User: The target is a putative acyl carrier protein from Spiroplasma: MNILEEIKKVFHENGIKQNITMDTVFKDLGIDSLDLMDLVIIAEKKLNVRIPDDKLMDINKVSDLVAIIEELKK

The starting design is a nanobody, numbered sequentially along its chain: QVQLVESGGGLVQAGGSLRLSCGASGTSISVLAMGWYRQASGKQRELVASILSEGYIDYADSVKGRFTISRDNAKNTVYLQMNSLKPEDTAVYYCKALIRRYEEAHHYWGQGTQVTVSS

The predicted pose of the binder on its target:
């Protein structure tokens, strides 16, 4: 499973047109905090993970989200 | 049985200040993100400010430097400090939150609070 590719699909399917890489900073996509959390919740469901609520508050860029999900998948 | 309750609206003269509060209540809730939106008469509802964390805050360009959003996670409360108010800030202000309860996350809106800025 390629976690980055699944995140890209979720964001694309939900209206994000910009290219998404490990270096992408979420604020640079022009999405606010509520929109970001909506997308992350969709990604949780797609990837069958449950990110702890305190970890959600630490997310600033795509690599943060990928690292959290990779750890949960171990 | 999740509720968002706003307070702090009212009538103020231009140049004045108001502080809005919005508290989330409910059993076993986790407030993931919160924000303030406003709707002037005849206009679309627009984002004023949103907050995930102290490192992830968004402001509308029209309010930057005048409004400050903050949250108190122990009280599940978001605040909007509104300084240097202008007649153009007149609107109904709505609190919005994404709240997770029993592993389900939903959006909730407050009832709205009127802010009127007179010249």

How does it sit?

Reply: All structures and outcomes here are computed predictions, not assay measurements. CDR1 lies against target L34, I41 and L56. In CDR2, Y56 rests on target F26, K27, S33 and L36, and L52 on target M37 and M57. In CDR3, R100 forms salt bridges with target E44 and D53.

User: What about S to G at position 30, L to M at 52 and Y to D at 56?

Reply: Predicted binding is greatly reduced. G30 loses the hydrogen bond to target D53, and D56 abandons the tyrosine's patch, while M52 keeps leucine's methionine partners. Losing the ring is a plausible cause, though not isolated.

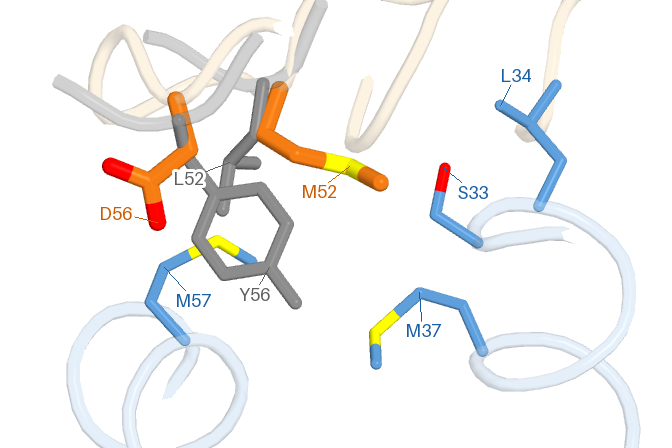
Y to D at 56 and L to M at 52 near target S33, M37 and M57, with the old binder laid onto the new pose (old side chains gray, new orange, target blue). Only one of the repeated predictions is pictured each time, with dashes for its possible hydrogen bonds; some don't hold up in repeat predictions, and the text doesn't count them.

User: And S to H at position 30 with R to K at 100?

Reply: This mutant scores far below the starting design. H30 touches target D53 without serine's hydrogen bond. K100 still pairs with target D53 but loses target E44 and the I51 backbone, suggesting that arginine's branched tip offers more than charge.

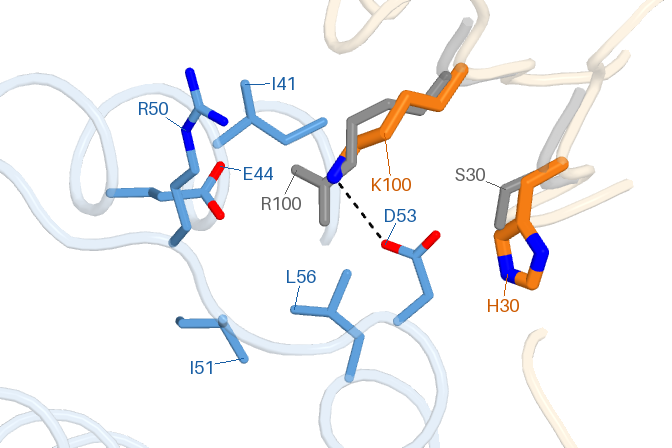
R to K at 100 and S to H at 30, with target E44, I51 and D53.

User: S to R at position 30 and I to F at 51?

Reply: Predicted binding is essentially unchanged. R30 trades the bond to target D53 for contact with target M57, so that bond looks dispensable. Either residue at 51 only grazes the target.

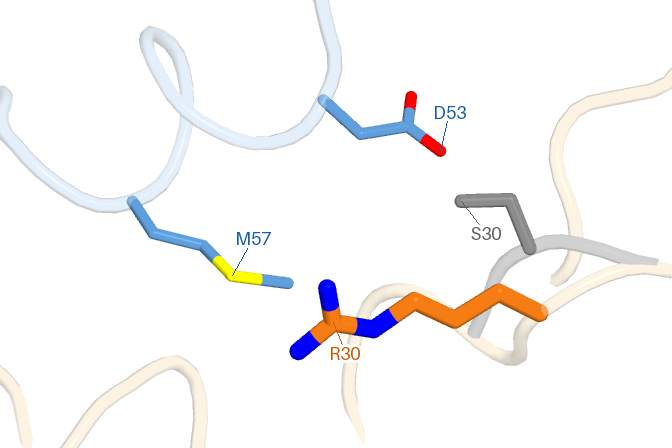
S to R at 30, with target D53 and M57.

User: A to T at position 33, D to M at 58 and E to Y at 103?

Reply: This mutant is predicted to bind better and becomes the parent sequence. T33 adds a hydrogen bond to target S33 and reaches target M37. M58 replaces an acid beside target D32, probably easing repulsion, and spreads over target K27, G30 and I31. Y103 exchanges a salt bridge with target R50 for packing on target E44, K45 and V49 and a bond to N48. The three share the credit.

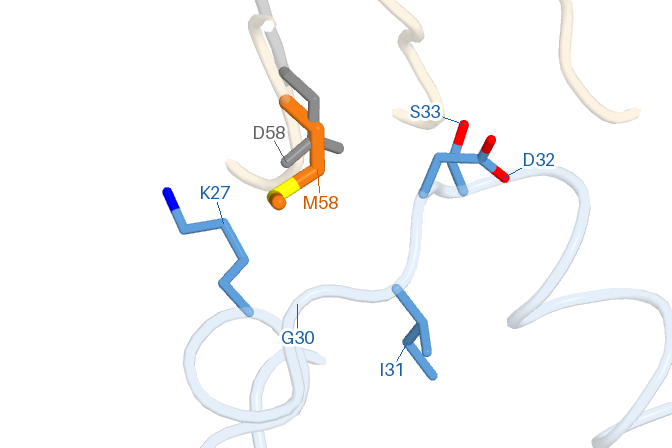
D to M at 58, with target K27, G30, I31 and D32.

User: G to S at position 55 and A to T at 105?

Reply: It scores about level with the parent sequence, which stays. Both positions previously just brushed the target. S55 now hydrogen-bonds to target N60, and T105 bonds to target D38 and touches I41, but Y103 loses its bond to target N48.

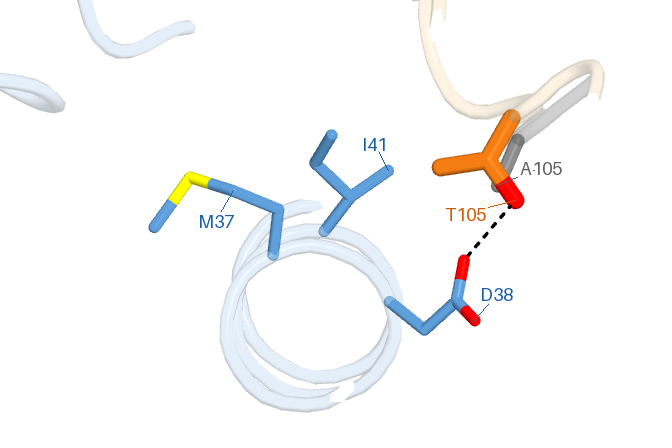
A to T at 105, with target M37, D38 and I41.

User: S to I at position 53 and A to R at 97?

Reply: Predicted binding is sharply reduced. I53 has no hydroxyl to keep serine's bond to the target M57 backbone. R97 finds no stable partner, and its bulk may disturb the base of CDR3.

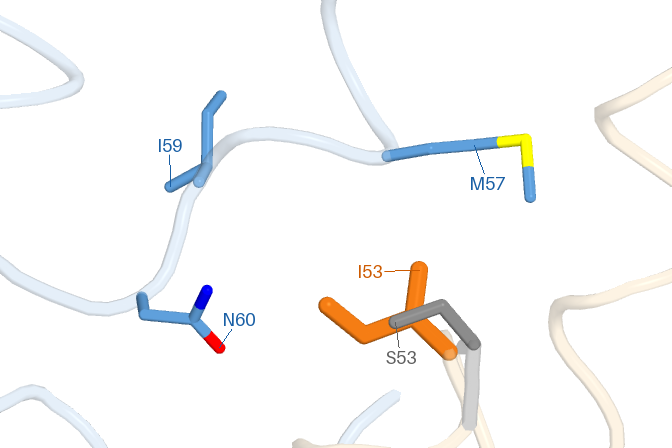
S to I at 53, with target M57, I59 and N60.

User: I to A at position 57 and Y to L at 103?

Reply: The mutant scores below the parent sequence. Position 57 remains peripheral. L103 keeps target E44 and K45 and touches R50, but loses V49 and the N48 bond, which may reflect the missing ring and hydroxyl.

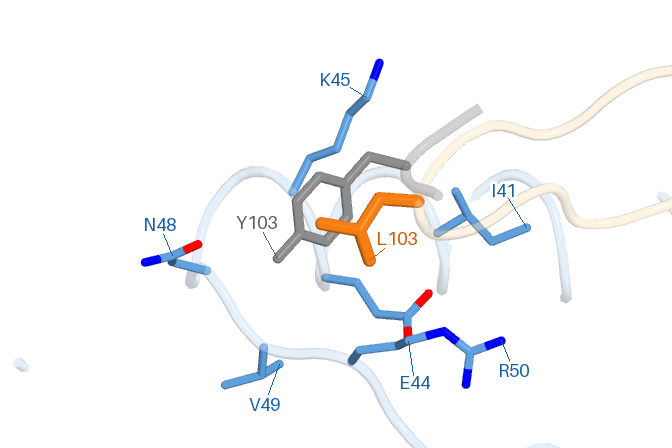
Y to L at 103, with target E44, K45, N48, V49 and R50.

User: T to S at position 33 and R to D at 100?

Reply: It is predicted to bind far worse, with no reliable docking to inspect. Serine lacks threonine's methyl, and aspartate puts a negative charge where arginine pairs with target E44 and D53, so repulsion is likely.

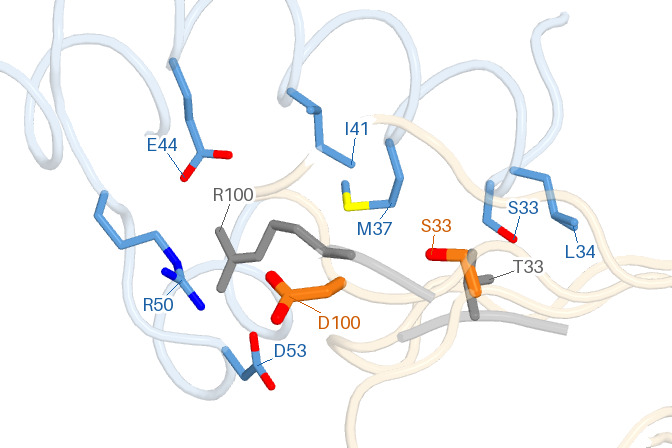
R to D at 100 and T to S at 33, laid onto the earlier pose near target S33, E44 and D53.

User: S to R at position 53 and G to R at 55?

Reply: Predicted binding stays much the same, and neither is kept. R53 loses the bond to the target M57 backbone but gains salt bridges with target D54 and D58, perhaps an even trade. R55 hardly engages.

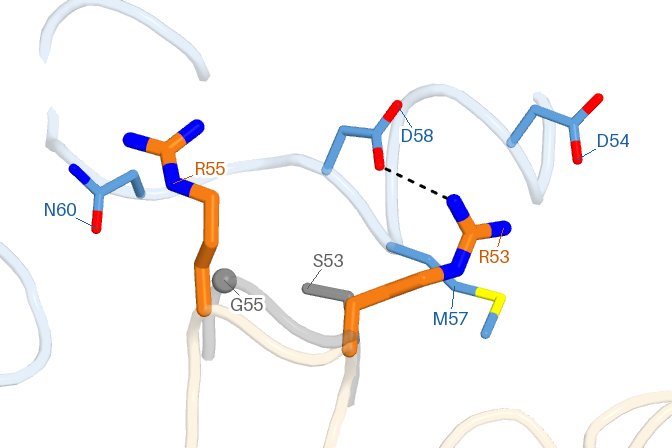
S to R at 53 and G to R at 55, with target D54, M57, D58 and N60.

User: S to L at position 30, Y to W at 56 and L to F at 98?

Reply: This scores far below the parent sequence. L30 only skims the target. W56 covers tyrosine's patch but loses its bond to the target I31 backbone, while F98 adds target I41 to L34 and M37. The larger rings may fit poorly, though the contacts barely explain so large a drop.

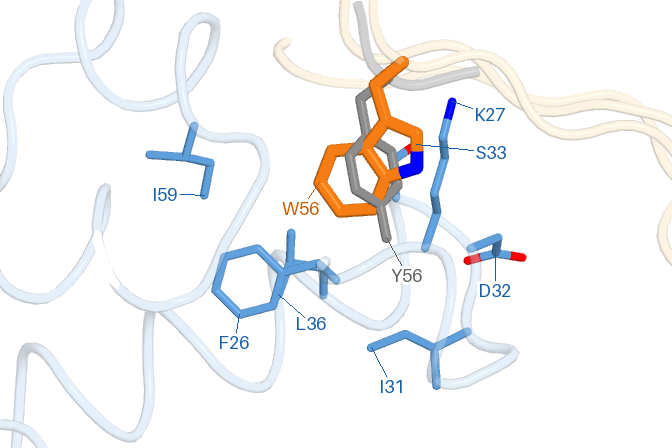
Y to W at 56, with target F26, K27, I31, S33 and L36.

User: G to S at position 55 and A to S at 105?

Reply: Predicted binding is improved, and both mutations enter the parent sequence. S105 gains a hydrogen bond to target D38, Y103 adds one to the target V49 backbone, and S55 remains peripheral. Only position 105 differs from the earlier threonine mutant, so serine is preferred there, perhaps because its smaller size lets Y103 keep target N48.

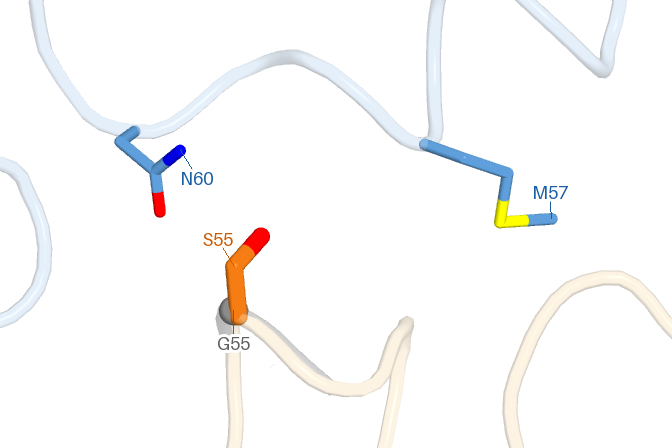
G to S at 55, with target M57 and N60.

User: Y to W at position 56, L to S at 98 and Y to R at 102?

Reply: The mutant is predicted to bind much worse, and its placement is uncertain. Possible causes are losing tyrosine's hydroxyl at 56, losing leucine's cover of target L34 and M37, and putting R102 near the like-charged target R50.

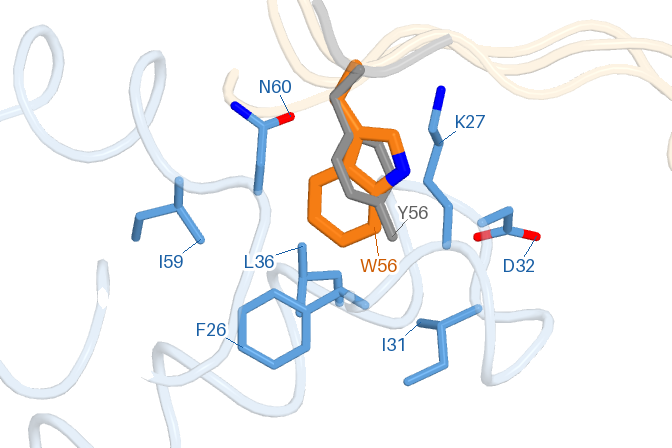
Y to W at 56, laid onto the earlier pose near target F26, K27, I31 and L36.

User: T to R at position 33, S to K at 53 and Y to A at 56?

Reply: It scores far below the parent sequence. R33 loses target M37 and the bond to target S33, and A56 leaves the aromatic patch for target M57. K53 swaps its backbone bond for a salt bridge with target D53, apparently too little compensation.

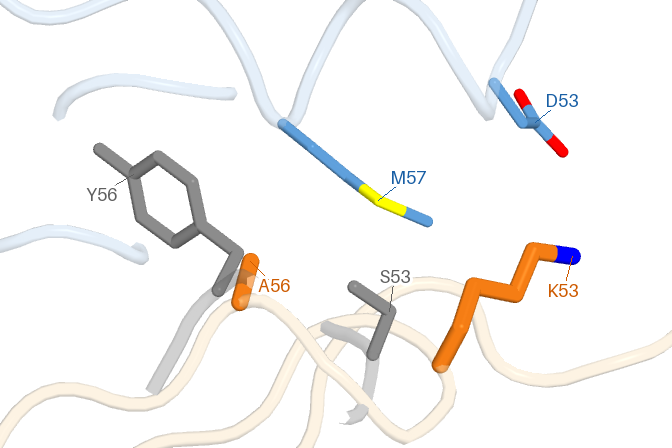
Y to A at 56 and S to K at 53 near target D53 and M57, with the old binder laid onto the new pose.

User: G to N at position 35 and L to Y at 52?

Reply: Predicted binding is heavily reduced. N35 now presses on target L34, and Y52 adds target S33 and L56 to leucine's partners, while binder S53 loses its bond to target M57. Crowding is possible, but the contacts give no clear answer.

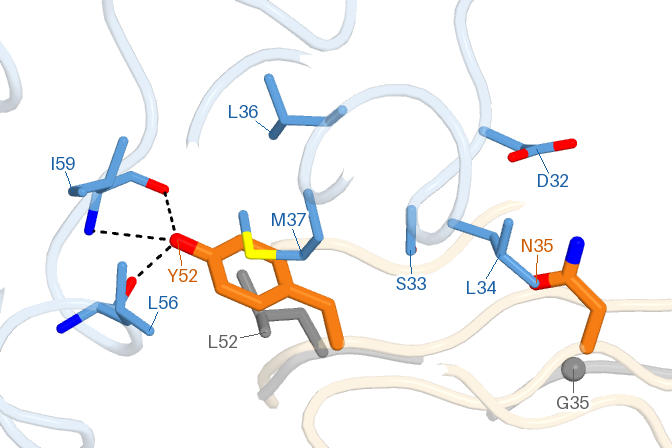
L to Y at 52 and G to N at 35, with target S33, L34, M37 and L56.

User: I to R at position 51, K to R at 96 and Y to I at 102?

Reply: This one is predicted to bind worse. R96 touches target L34 as lysine does, and I102 settles against target R50. Position 51 and binder T33 both lose bonds to target S33, though binder S50 and L52 gain some, so the cause is unclear.

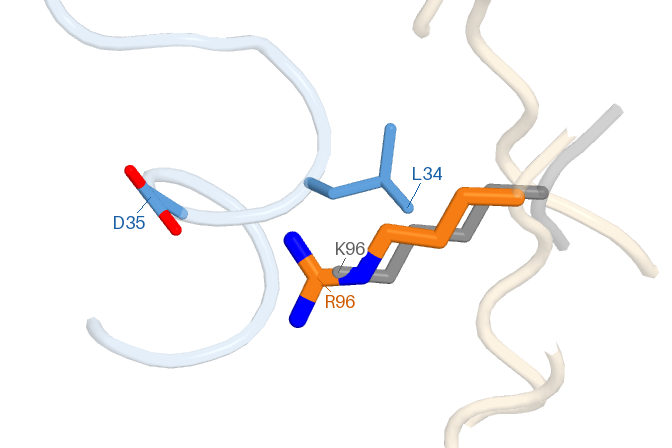
K to R at 96, with target L34 and D35.

User: S to R at position 30 and M to W at 34?

Reply: It scores above the parent sequence and replaces it. R30 has no lasting target contact, and W34, like methionine, only grazes the target. Binder S55 gains a backbone bond to target K27. The benefit may be indirect, perhaps through loop shape.

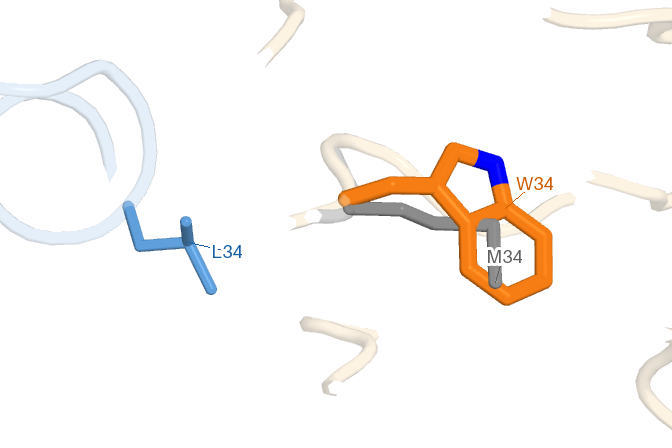
M to W at 34, with target L34.

User: T to A at position 33, W to M at 34 and M to N at 58?

Reply: Predicted binding is reduced, so the parent sequence stands. A33 loses target M37 and the bond to target S33, while M34 remains marginal. N58 bonds to target I31 and S33 but gives up packing on K27 and G30, which may matter more.

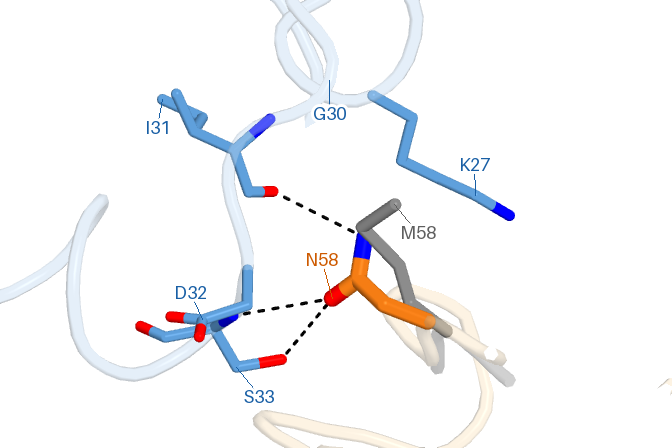
M to N at 58, with target K27, G30, I31, D32 and S33.

User: Which design is best overall?

Reply: The one carrying R30, T33, W34, S55, M58, Y103 and S105 is predicted to bind far better than the start, with a confidently modelled interface: QVQLVESGGGLVQAGGSLRLSCGASGTSIRVLTWGWYRQASGKQRELVASILSESYIMYADSVKGRFTISRDNAKNTVYLQMNSLKPEDTAVYYCKALIRRYYESHHYWGQGTQVTVSS

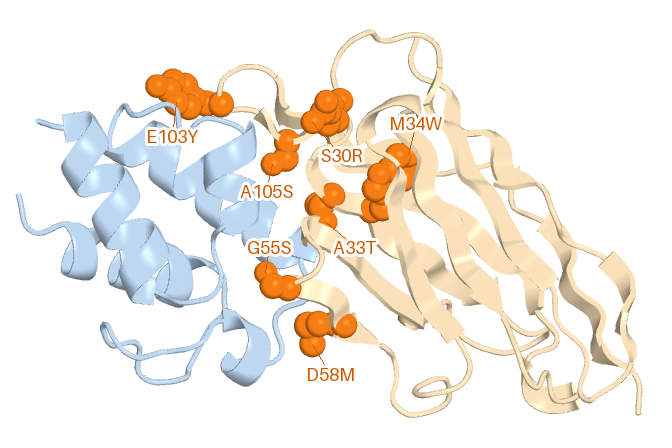
The final complex, target pale blue and binder pale orange, with changed side chains as orange spheres.

User: What does this target want from a binder?

Reply: Reading mostly from combined mutations, the predictions favor tyrosine at 56 against target F26, K27 and L36, and arginine at 100 spanning target E44 and D53. Around target S33 they favor small hydroxyl residues at 33 and 50, especially threonine at 33, with leucines at 52 and 98 covering target M37. Methionine suits 58 beside target D32, tyrosine suits 103 near target N48, and serine suits 105 facing target D38. Tryptophan at 34 with arginine at 30 may help indirectly.

They argue against replacing binder Y56 or R100, even conservatively, against acids facing the target's acids, and against extra bulk at 35, 52 or 98.